# Mutating an antibody Fv against Enterococcus Prp

The target was Prp, a ribosomal processing cysteine protease from Enterococcus.

Target sequence: MIKATFKKNDDYFSSITMNGHAQFSEKGTDIVCAGVSALFITIINELSGEVGVTNSENGQTISFEPTRKNAILLTTLLHGLESIEMQYPENVCVEVIE

Starting Fv: VH: DVQLQESGPSLVKPSQTLSLTCSVTGDSITSILRSWIRKFPGNRLEYMGFVGYRGLANYNPSLKSRISITRDTSKNQYYLDLNSVTTEDTATYYCANKFYEYWGQGTLVTVSA VL: DIVLTQSPATLSVTPGNSVSLSCRASQSVGNTLHWYQQKSHESPRLLIKYASESMSGIPSRFSGSGSGTDFTLSINSVETEDFGMYFCQQRYQLPYTFGGGTKLEIK

Co-folded model of the target and the binder:
């Protein structure tokens, strides 16, 4: 299961943690994993300002300044991941914490 | 502590809309997917659907287009509407989180003339 | 839809004896099979997730096993507090489905 945890401060996101990996099929492809990865990488590469990256055994945390551009990017990421979760709730979990 | 509690009428007439509220305390309803489940007389459990962060929902096809699950984030509540009910919709209705770890206490709704 | 068939429908047991409850899926669900207990006048309680992972606070006498289509909930040395309904649930694919339940009652 891929777990995406968005940390919300008041009305904006300050970080996202991506944890876990979808298991690949015997054929070595997982359409859910590919979709999540493409969306995540695309959005993260567009973040502006100071961006912190922390890697751990349990995932990667991206922290960033709450600029207007970064707020739109993170909202877009959340909505995209939620759309995948609606169809594949056993493979993707979106959480929002404060 | 996270708590969920169902509320609504206990008696609904056939052909009407059954409307229930799940009130959540100790957690935001937008933190995780929010579900409705029902249990019929005779102990049969049925997944009804869930609603997510921006209000998108997934529904059991067995309920066709009769079901709607919505939310009000300002009240920290989410809702079940089931249209055109029959006596076969008589059940105990539960709300729960995505992983079914937290359940409300359940509310019995009887559909009767 | 994936049909889960639980057997037996009713299981009478003397406290202190051990029992096994069966859940069979109409197609493979991998390990995404979960077990619930429901006592009279209570909500369902998640006991075992992913076929064999016990939830926090569940007595060690409860254990789950199986994968694919055949799953078992085992209760070693049944206690009087264990009587009630037991349900399996698959979350392998939508719509999620439950088994018909096994009633565990005193012999």
């Amino acid at each position: 299961m891929i777990k995406a945890t968005f940390k919300k401060n008041d009305d904006y996101f300050s970080s996202i943690t991506m944890n876990g990996h979808a298991q690949f099929s015997e054929k070595g492809t997982d359409i859910v994993c590919a979709g999540v990865s493409a969306l995540f990488i695309t959005i993260i590469n567009e973040l502006s300002g100071e961006v912190g990256v922390t890697n751990s055994e349990n995932g990667q945390t991206i922290s960033f300044e709450p600029t207007r551009k970064n707020a739109i990017l993170l909202t877009t990421l959340l909505h995209g991941l939620e759309s995948i979760e609606m169809q594949y709730p056993e493979n993707v979990c979106v959480e929002v914490i404060e | 502590d996270v708590q969920l509690q169902e509320s609504g009428p206990s008696l609904v007439k056939p052909s009407q809309t059954l409307s229930l509220t799940c009130s959540v305390t100790g957690d935001s309803i937008t933190s995780i997917l929010r579900s409705w489940i029902r249990k019929f007389p005779g102990n049969r459990l049925e997944y009804m659907g869930f609603v997510g962060y921006r209000g998108l929902a997934n529904y059991n096809p067995s309920l066709k287009s009769r079901i709607s699950i919505t939310r009000d984030t300002s009240k920290n509540q989410y809702y079940l509407d089931l249209n055109s009910v029959t006596t076969e919709d008589t059940a105990t209705y539960y709300c729960a989180n995505k992983f079914y770890e937290y359940w409300g206490q359940g509310t019995l709704v009887t559909v009767s003339a | 839809d994936i049909v889960l068939t639980q057997s037996p429908a009713t299981l009478s047991v003397t406290p202190g004896n051990s029992v096994s409850l069966s859940c069979r899926a109409s197609q493979s669900v991998g390990n995404t099979l979960h077990w619930y207990q429901q006592k009279s006048h209570e909500s369902p309680r998640l006991l075992i997730k992913y076929a064999s992972e016990s939830m926090s606070g569940i007595p060690s006498r409860f254990s789950g096993s199986g994968s694919g289509t055949d799953f078992t909930l085992s209760i070693n040395s049944v206690e009087t507090e264990d009587f009630g309904m037991y349900f399996c649930q698959q979350r392998y694919q939508l719509p999620y489905t439950f088994g018909g339940g096994t009633k565990l009652e005193i012999k």

The site combined a helix bearing Leu78, His79, Glu82, Ser83, Glu85 and Met86, a loop bearing Pro89 and Glu90, and a strand from Val92 to Ile97, with Met1 and Lys8 nearby. Antibody residues are always marked heavy or light and numbered sequentially along each chain; unmarked residues are the target's.

All structures and outcomes here were predicted, not measured, and may not reflect real binding.

## Step 1: heavy p.Ile32Gly, heavy p.Phe99Asp and light p.Tyr96Phe

Carrying these mutations, the Fv was predicted to attach less firmly than the starting design. Heavy Phe99, in CDR-H3, had rested against Met1 and Cys93, whereas aspartate found no lasting partner. Heavy Gly32 only grazed Val94, and heavy Lys98 lost its salt bridge to Glu85. Light Phe96 gained packing on Pro89. Removing two hydrophobic side chains plausibly outweighed that gain, but their effects were not separated.

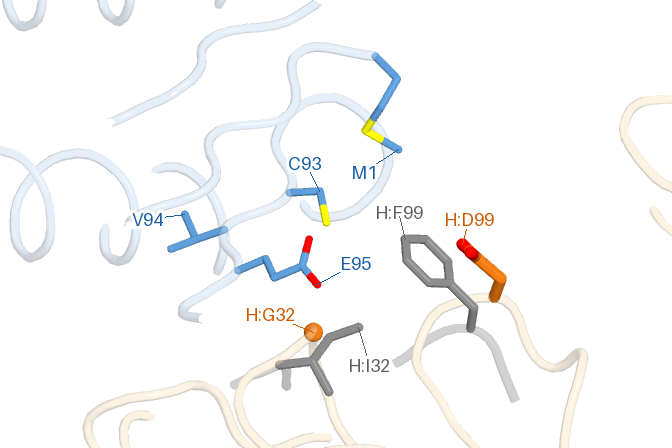
Heavy p.Phe99Asp and p.Ile32Gly near Met1, Cys93, Val94 and Glu95, with old side chains gray, new ones orange and target residues blue. The close-ups each come from a single predicted structure, whose polar contacts are dashed; the text counts only contacts that most of the models share.

## Step 2: heavy p.Ser31Lys

Heavy p.Ser31Lys came out worse in the model. The CDR-H1 serine had formed a main-chain hydrogen bond with Val96; lysine merely brushed Val94, and heavy Tyr53 left Leu78 and Val96. The long side chain probably disturbed the loop's fit against the strand.

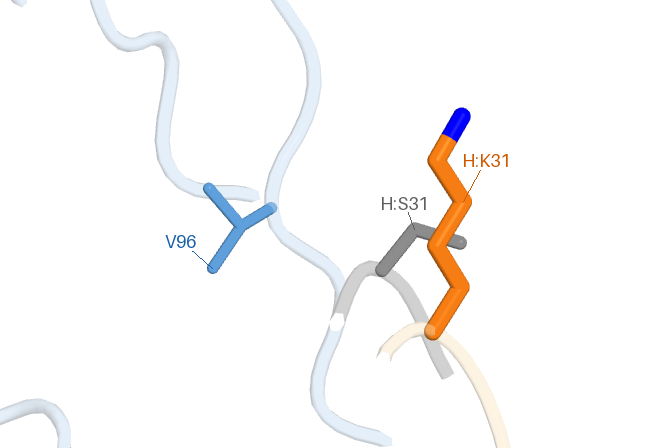
Heavy p.Ser31Lys beside Val96.

## Step 3: heavy p.Lys98Tyr

The predicted consequence of heavy p.Lys98Tyr was greatly weakened binding. This CDR-H3 lysine had paired with Glu85, hydrogen-bonded to the backbones of Pro89 and Val92, and lain against Pro89 and Cys93. The variant could not be placed reliably, presumably because a neutral ring cannot replace a flexible, charged group serving three acceptors.

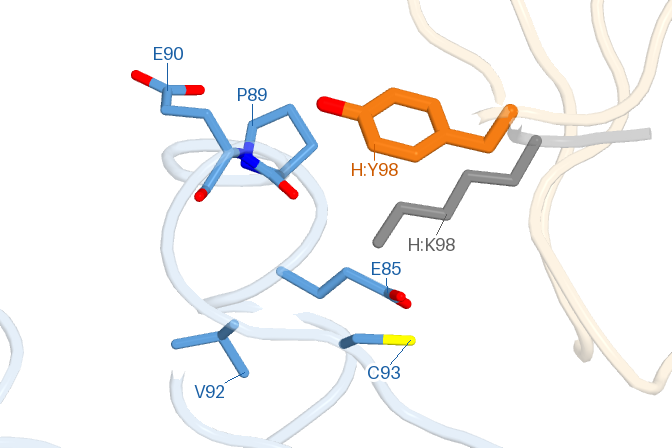
Heavy p.Lys98Tyr with Glu85, Pro89, Val92 and Cys93.

## Step 4: heavy p.Ser31Met, p.Leu33Ile and p.Arg54Lys

By the model's reckoning, this variant was a far weaker binder than the best design so far. Heavy Ser31 had held Val96, heavy Leu33 had covered Glu85 and Met86, and heavy Arg54 had engaged His79, Glu82 and Ser83. No dependable complex emerged, so the responsible mutation remained unknown.

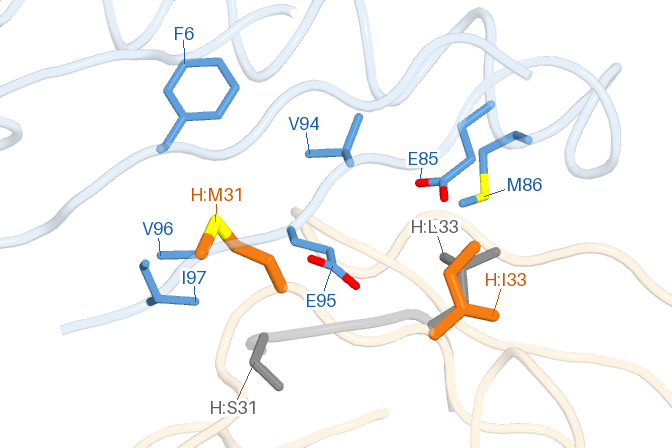
Heavy p.Ser31Met and p.Leu33Ile, overlaid on the earlier pose, near Glu85, Met86 and Val96.

## Step 5: heavy p.Tyr53Phe and light p.Tyr50Trp

Predicted affinity fell sharply with this pair. Heavy Tyr53, in CDR-H2, had nestled against Leu78 and Val96; phenylalanine lay on Glu82 and Glu85 instead. Light Trp50, like the tyrosine before it, hardly reached the target. The Fv shifted and lost the main-chain bond to Val96. Either the missing hydroxyl or the larger light-chain ring could have moved it.

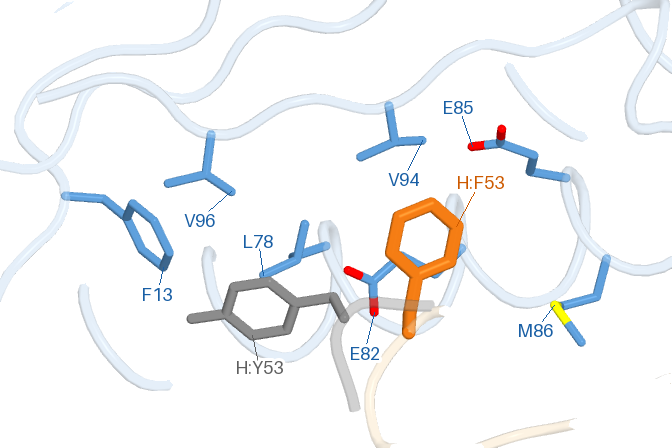
Heavy p.Tyr53Phe among Leu78, Glu82, Glu85 and Val96.

## Step 6: heavy p.Gly52Leu

Heavy p.Gly52Leu yielded an Fv expected to grip about as firmly as the best design so far, and was not kept. Glycine had scarcely met the helix, while leucine packed against Glu82, Glu85 and Met86. However, heavy Leu33 lost Glu85 and Met86, and heavy Phe50 lost Pro89, so the added bulk apparently traded one set of contacts for another.

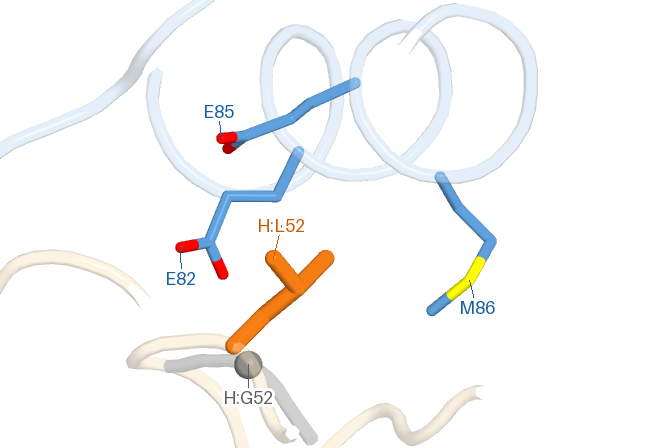
Heavy p.Gly52Leu facing Glu82, Glu85 and Met86.

## Step 7: light p.Thr32Ile and p.Tyr96Trp

With these mutations, the Fv was predicted to attach more firmly, and both were carried forward. Two glancing contacts became real packing: light Ile32 in CDR-L1 against Glu90, and light Trp96 in CDR-L3 against Pro89. Proline's ring and glutamate's methylene groups offer nonpolar surface, which the larger side chains probably covered better.

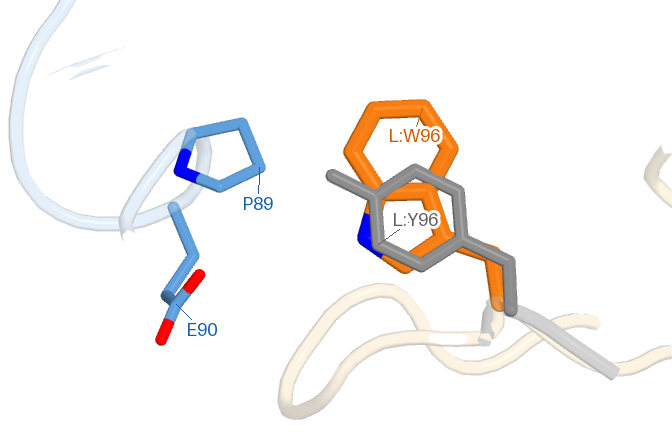
Light p.Tyr96Trp beside Pro89 and Glu90.

## Step 8: light p.Trp96Phe

Light p.Trp96Phe compared unfavorably with the new best design in the model. Both rings lay on Pro89, and light Arg91 even gained a salt bridge to Glu90, so the contacts did not explain the decline.

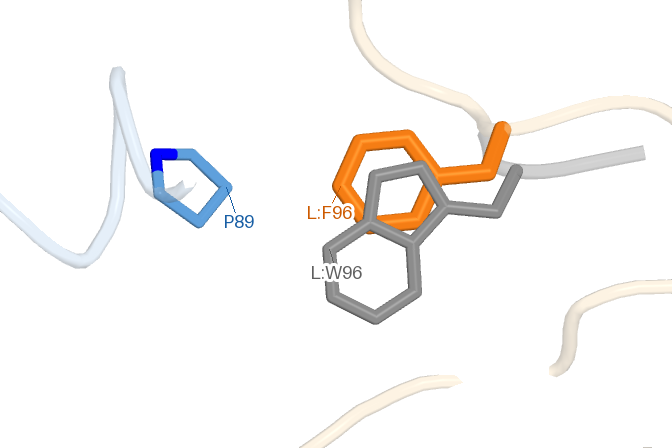
Light p.Trp96Phe against Pro89.

## Step 9: heavy p.Tyr53Arg

The computed effect of heavy p.Tyr53Arg was much weaker binding. Tyrosine had packed on Leu78 and Val96 and, in this design, hydrogen-bonded to Lys8. Arginine exchanged these for a salt bridge to Glu82 and a bond to the Val94 backbone, while heavy Ser31 released Val96. Charge pairing seemed a poor substitute for a ring seated between helix and strand.

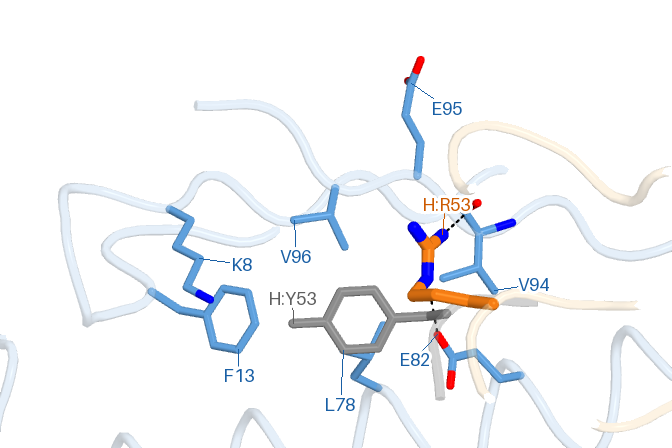
Heavy p.Tyr53Arg with Lys8, Leu78, Glu82, Val94 and Val96.

## Step 10: heavy p.Phe50Tyr, light p.Arg91Lys and light p.Tyr92Gly

The model rated this variant a far weaker binder than the best design so far. Heavy Tyr50 kept the phenylalanine's packing on Met86 and Pro89 and added a bond to the Met86 backbone. Light Lys91 paired with Glu90, while light Gly92 gave up a faint contact there. Meanwhile heavy Ser31 lost Val96 and heavy Tyr53 lost Leu78, suggesting that local gains came at the expense of the wider fit.

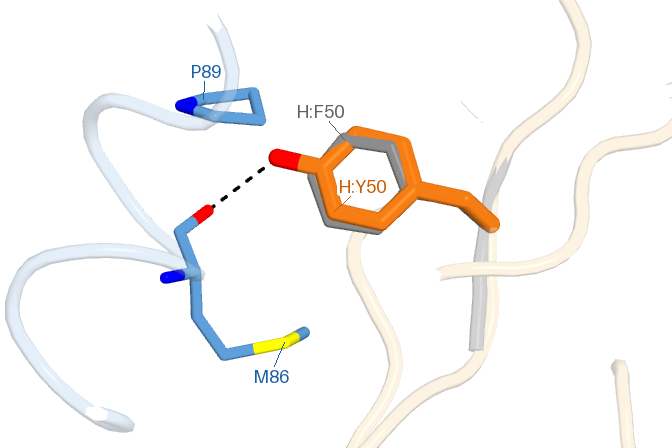
Heavy p.Phe50Tyr near Met86 and Pro89, with the old binder overlaid on the new pose.

## Step 11: light p.Tyr50Arg

Predicted affinity dropped steeply with light p.Tyr50Arg. The CDR-L2 tyrosine had only skimmed Met1, whereas arginine formed a salt bridge with Glu90. The contacts left the loss unexplained, but a new ion pair clearly did not guarantee improvement.

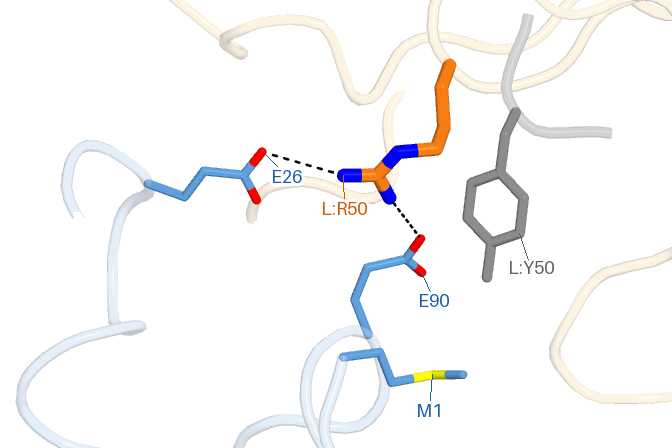
Light p.Tyr50Arg near Met1, Glu26 and Glu90.

## Step 12: heavy p.Thr30Gln and light p.Ile32Lys

These mutations gave an Fv expected to hold about as firmly as the best design so far, and neither was retained. Heavy Gln30 remained peripheral, near Lys8 and Val96. Light Lys32 preserved the packing on Glu90 and added a salt bridge to Glu26, whose benefit may have been offset by the cost of shedding water.

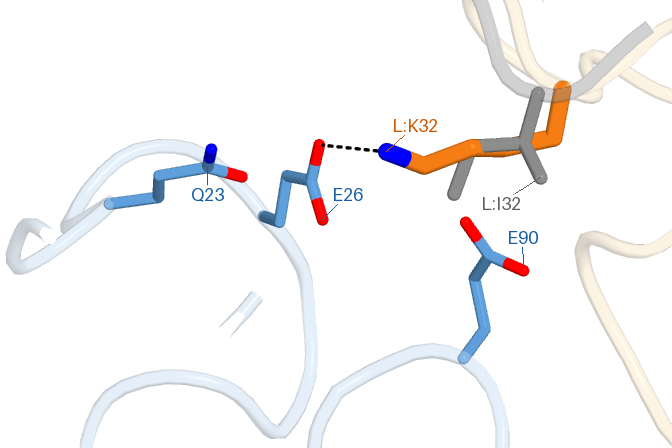
Light p.Ile32Lys with Gln23, Glu26 and Glu90.

## Step 13: heavy p.Arg54Ser

Carrying heavy p.Arg54Ser, the Fv was predicted to bind more tightly and became the best design so far. Serine gave up the salt bridge to Glu82 and hydrogen bonds to His79 and Ser83, but still touched His79 and bonded to Glu82 through both backbone and side chain. Heavy Leu56 gained packing on Glu82, and the main-chain bond to Val96 passed from heavy Ser31 to heavy Thr30. A small hydrogen-bond donor may have let CDR-H2 settle more comfortably on the helix.

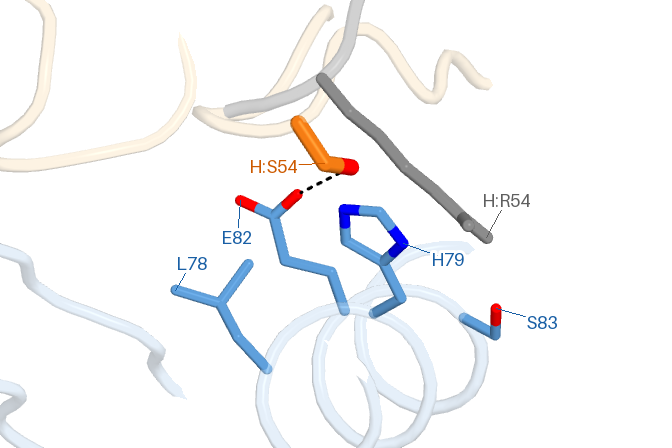
Heavy p.Arg54Ser beside His79, Glu82 and Ser83.

## Step 14: light p.Arg91Asn

Light p.Arg91Asn fared far worse in the model. In this design the CDR-L3 arginine had both packed against Glu90 and formed a salt bridge with it. Asparagine barely reached that residue, probably because it was too short and lacked the charge.

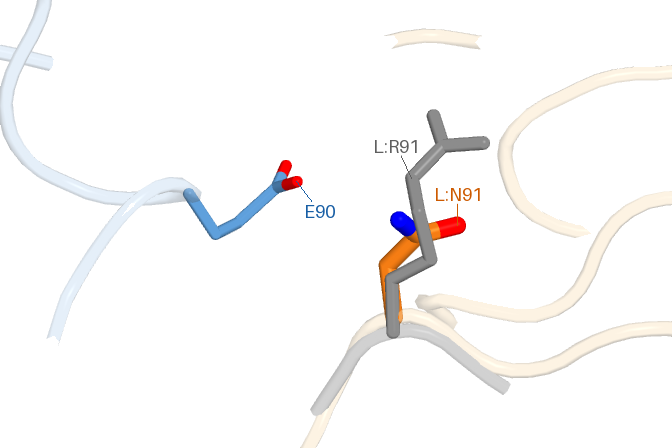
Light p.Arg91Asn facing Glu90.

## Step 15: heavy p.Leu33Lys, p.Phe50Lys and p.Leu56Trp

The expected result of these mutations was severely weakened binding, and no reliable complex was obtained. All three original side chains had packed around Met86. Placing two charges and a bulky ring there likely disrupted a hydrophobic cluster, although no single change could be blamed.

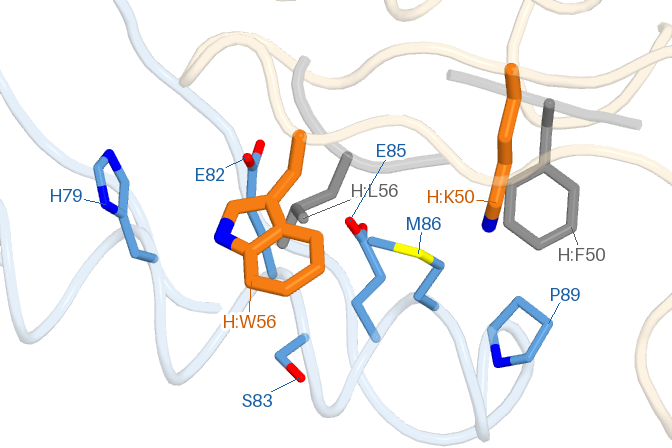
Heavy p.Leu56Trp and p.Phe50Lys near Glu82, Ser83, Met86 and Pro89.

## Step 16: heavy p.Arg34Trp, heavy p.Asn58Gln and light p.Trp96Tyr

By the model's estimate, this variant bound more strongly than the best design so far and replaced it. Heavy position 34 made no lasting target contact before or after, heavy Gln58 kept the asparagine's bond to the Met86 backbone, and the restored light Tyr96 only grazed Pro89. Elsewhere, heavy Thr30 packed on Glu95 and Ile97, and heavy Ser31 took back the Val96 bond. Indirect reshaping of CDR-H1 was a possible explanation, but no mutation was isolated.

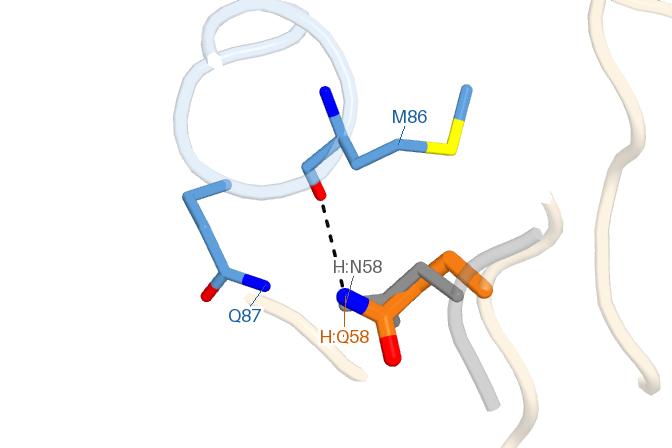
Heavy p.Asn58Gln beside Met86 and Gln87.

## Step 17: heavy p.Tyr53Glu and light p.Tyr50Leu

Predicted affinity fell heavily with this pair, and the Fv could not be positioned reliably. Heavy Tyr53 had engaged Lys8, Leu78 and Val96, and light Tyr50 had by then formed a hydrogen bond to Glu90. Glutamate plausibly suited neither the hydrophobic patch nor the nearby Glu82, while leucine had no hydroxyl to offer.

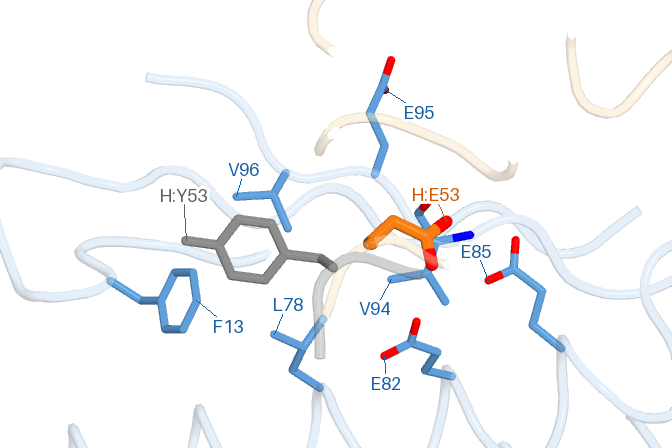
Heavy p.Tyr53Glu among Leu78, Glu82, Glu85 and Val96.

## The resulting design

The best design overall came from step 16, with a confidently modelled interface and far better predicted binding than the start. It retained light p.Thr32Ile and heavy p.Arg34Trp, p.Arg54Ser and p.Asn58Gln.

Final Fv: VH: DVQLQESGPSLVKPSQTLSLTCSVTGDSITSILWSWIRKFPGNRLEYMGFVGYSGLAQYNPSLKSRISITRDTSKNQYYLDLNSVTTEDTATYYCANKFYEYWGQGTLVTVSA VL: DIVLTQSPATLSVTPGNSVSLSCRASQSVGNILHWYQQKSHESPRLLIKYASESMSGIPSRFSGSGSGTDFTLSINSVETEDFGMYFCQQRYQLPYTFGGGTKLEIK

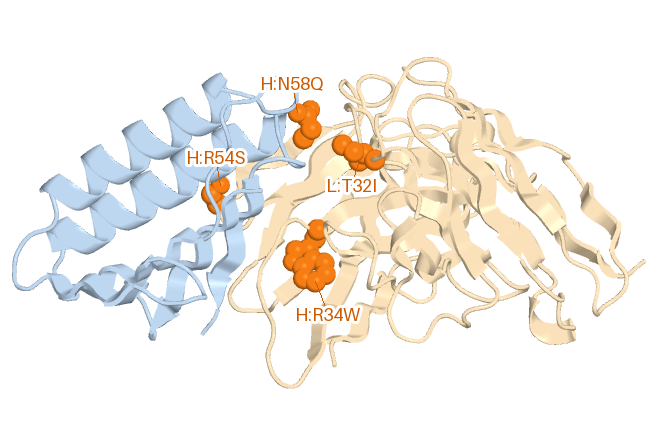
The whole final complex, with the target pale blue, the binder pale orange and side chains differing from the start as orange spheres.

## What Prp wanted from a binder

The predictions favored an interface carried mainly by the heavy chain: lysine at heavy 98 for Glu85 and the neighboring backbone, tyrosine at heavy 53 for Leu78, Val96 and Lys8, and a small serine at heavy 54 for Glu82. Hydrophobic heavy Leu33, Phe50 and Leu56 surrounded Met86, heavy Phe99 covered Met1 and Cys93, and heavy Ser31 bonded main chain to main chain with Val96.

On the light chain, the model favored keeping Tyr50 and Arg91 near Glu90, although light Arg91 made no steady contact in the final complex. Light Ile32 and Leu94 supplied packing on Glu90 and Pro89.

The predictions argued against long side chains at heavy 31, charges in the hydrophobic patches, and adding salt bridges simply because the site was acidic. New contacts counted for little when they displaced those already holding the helix and strand.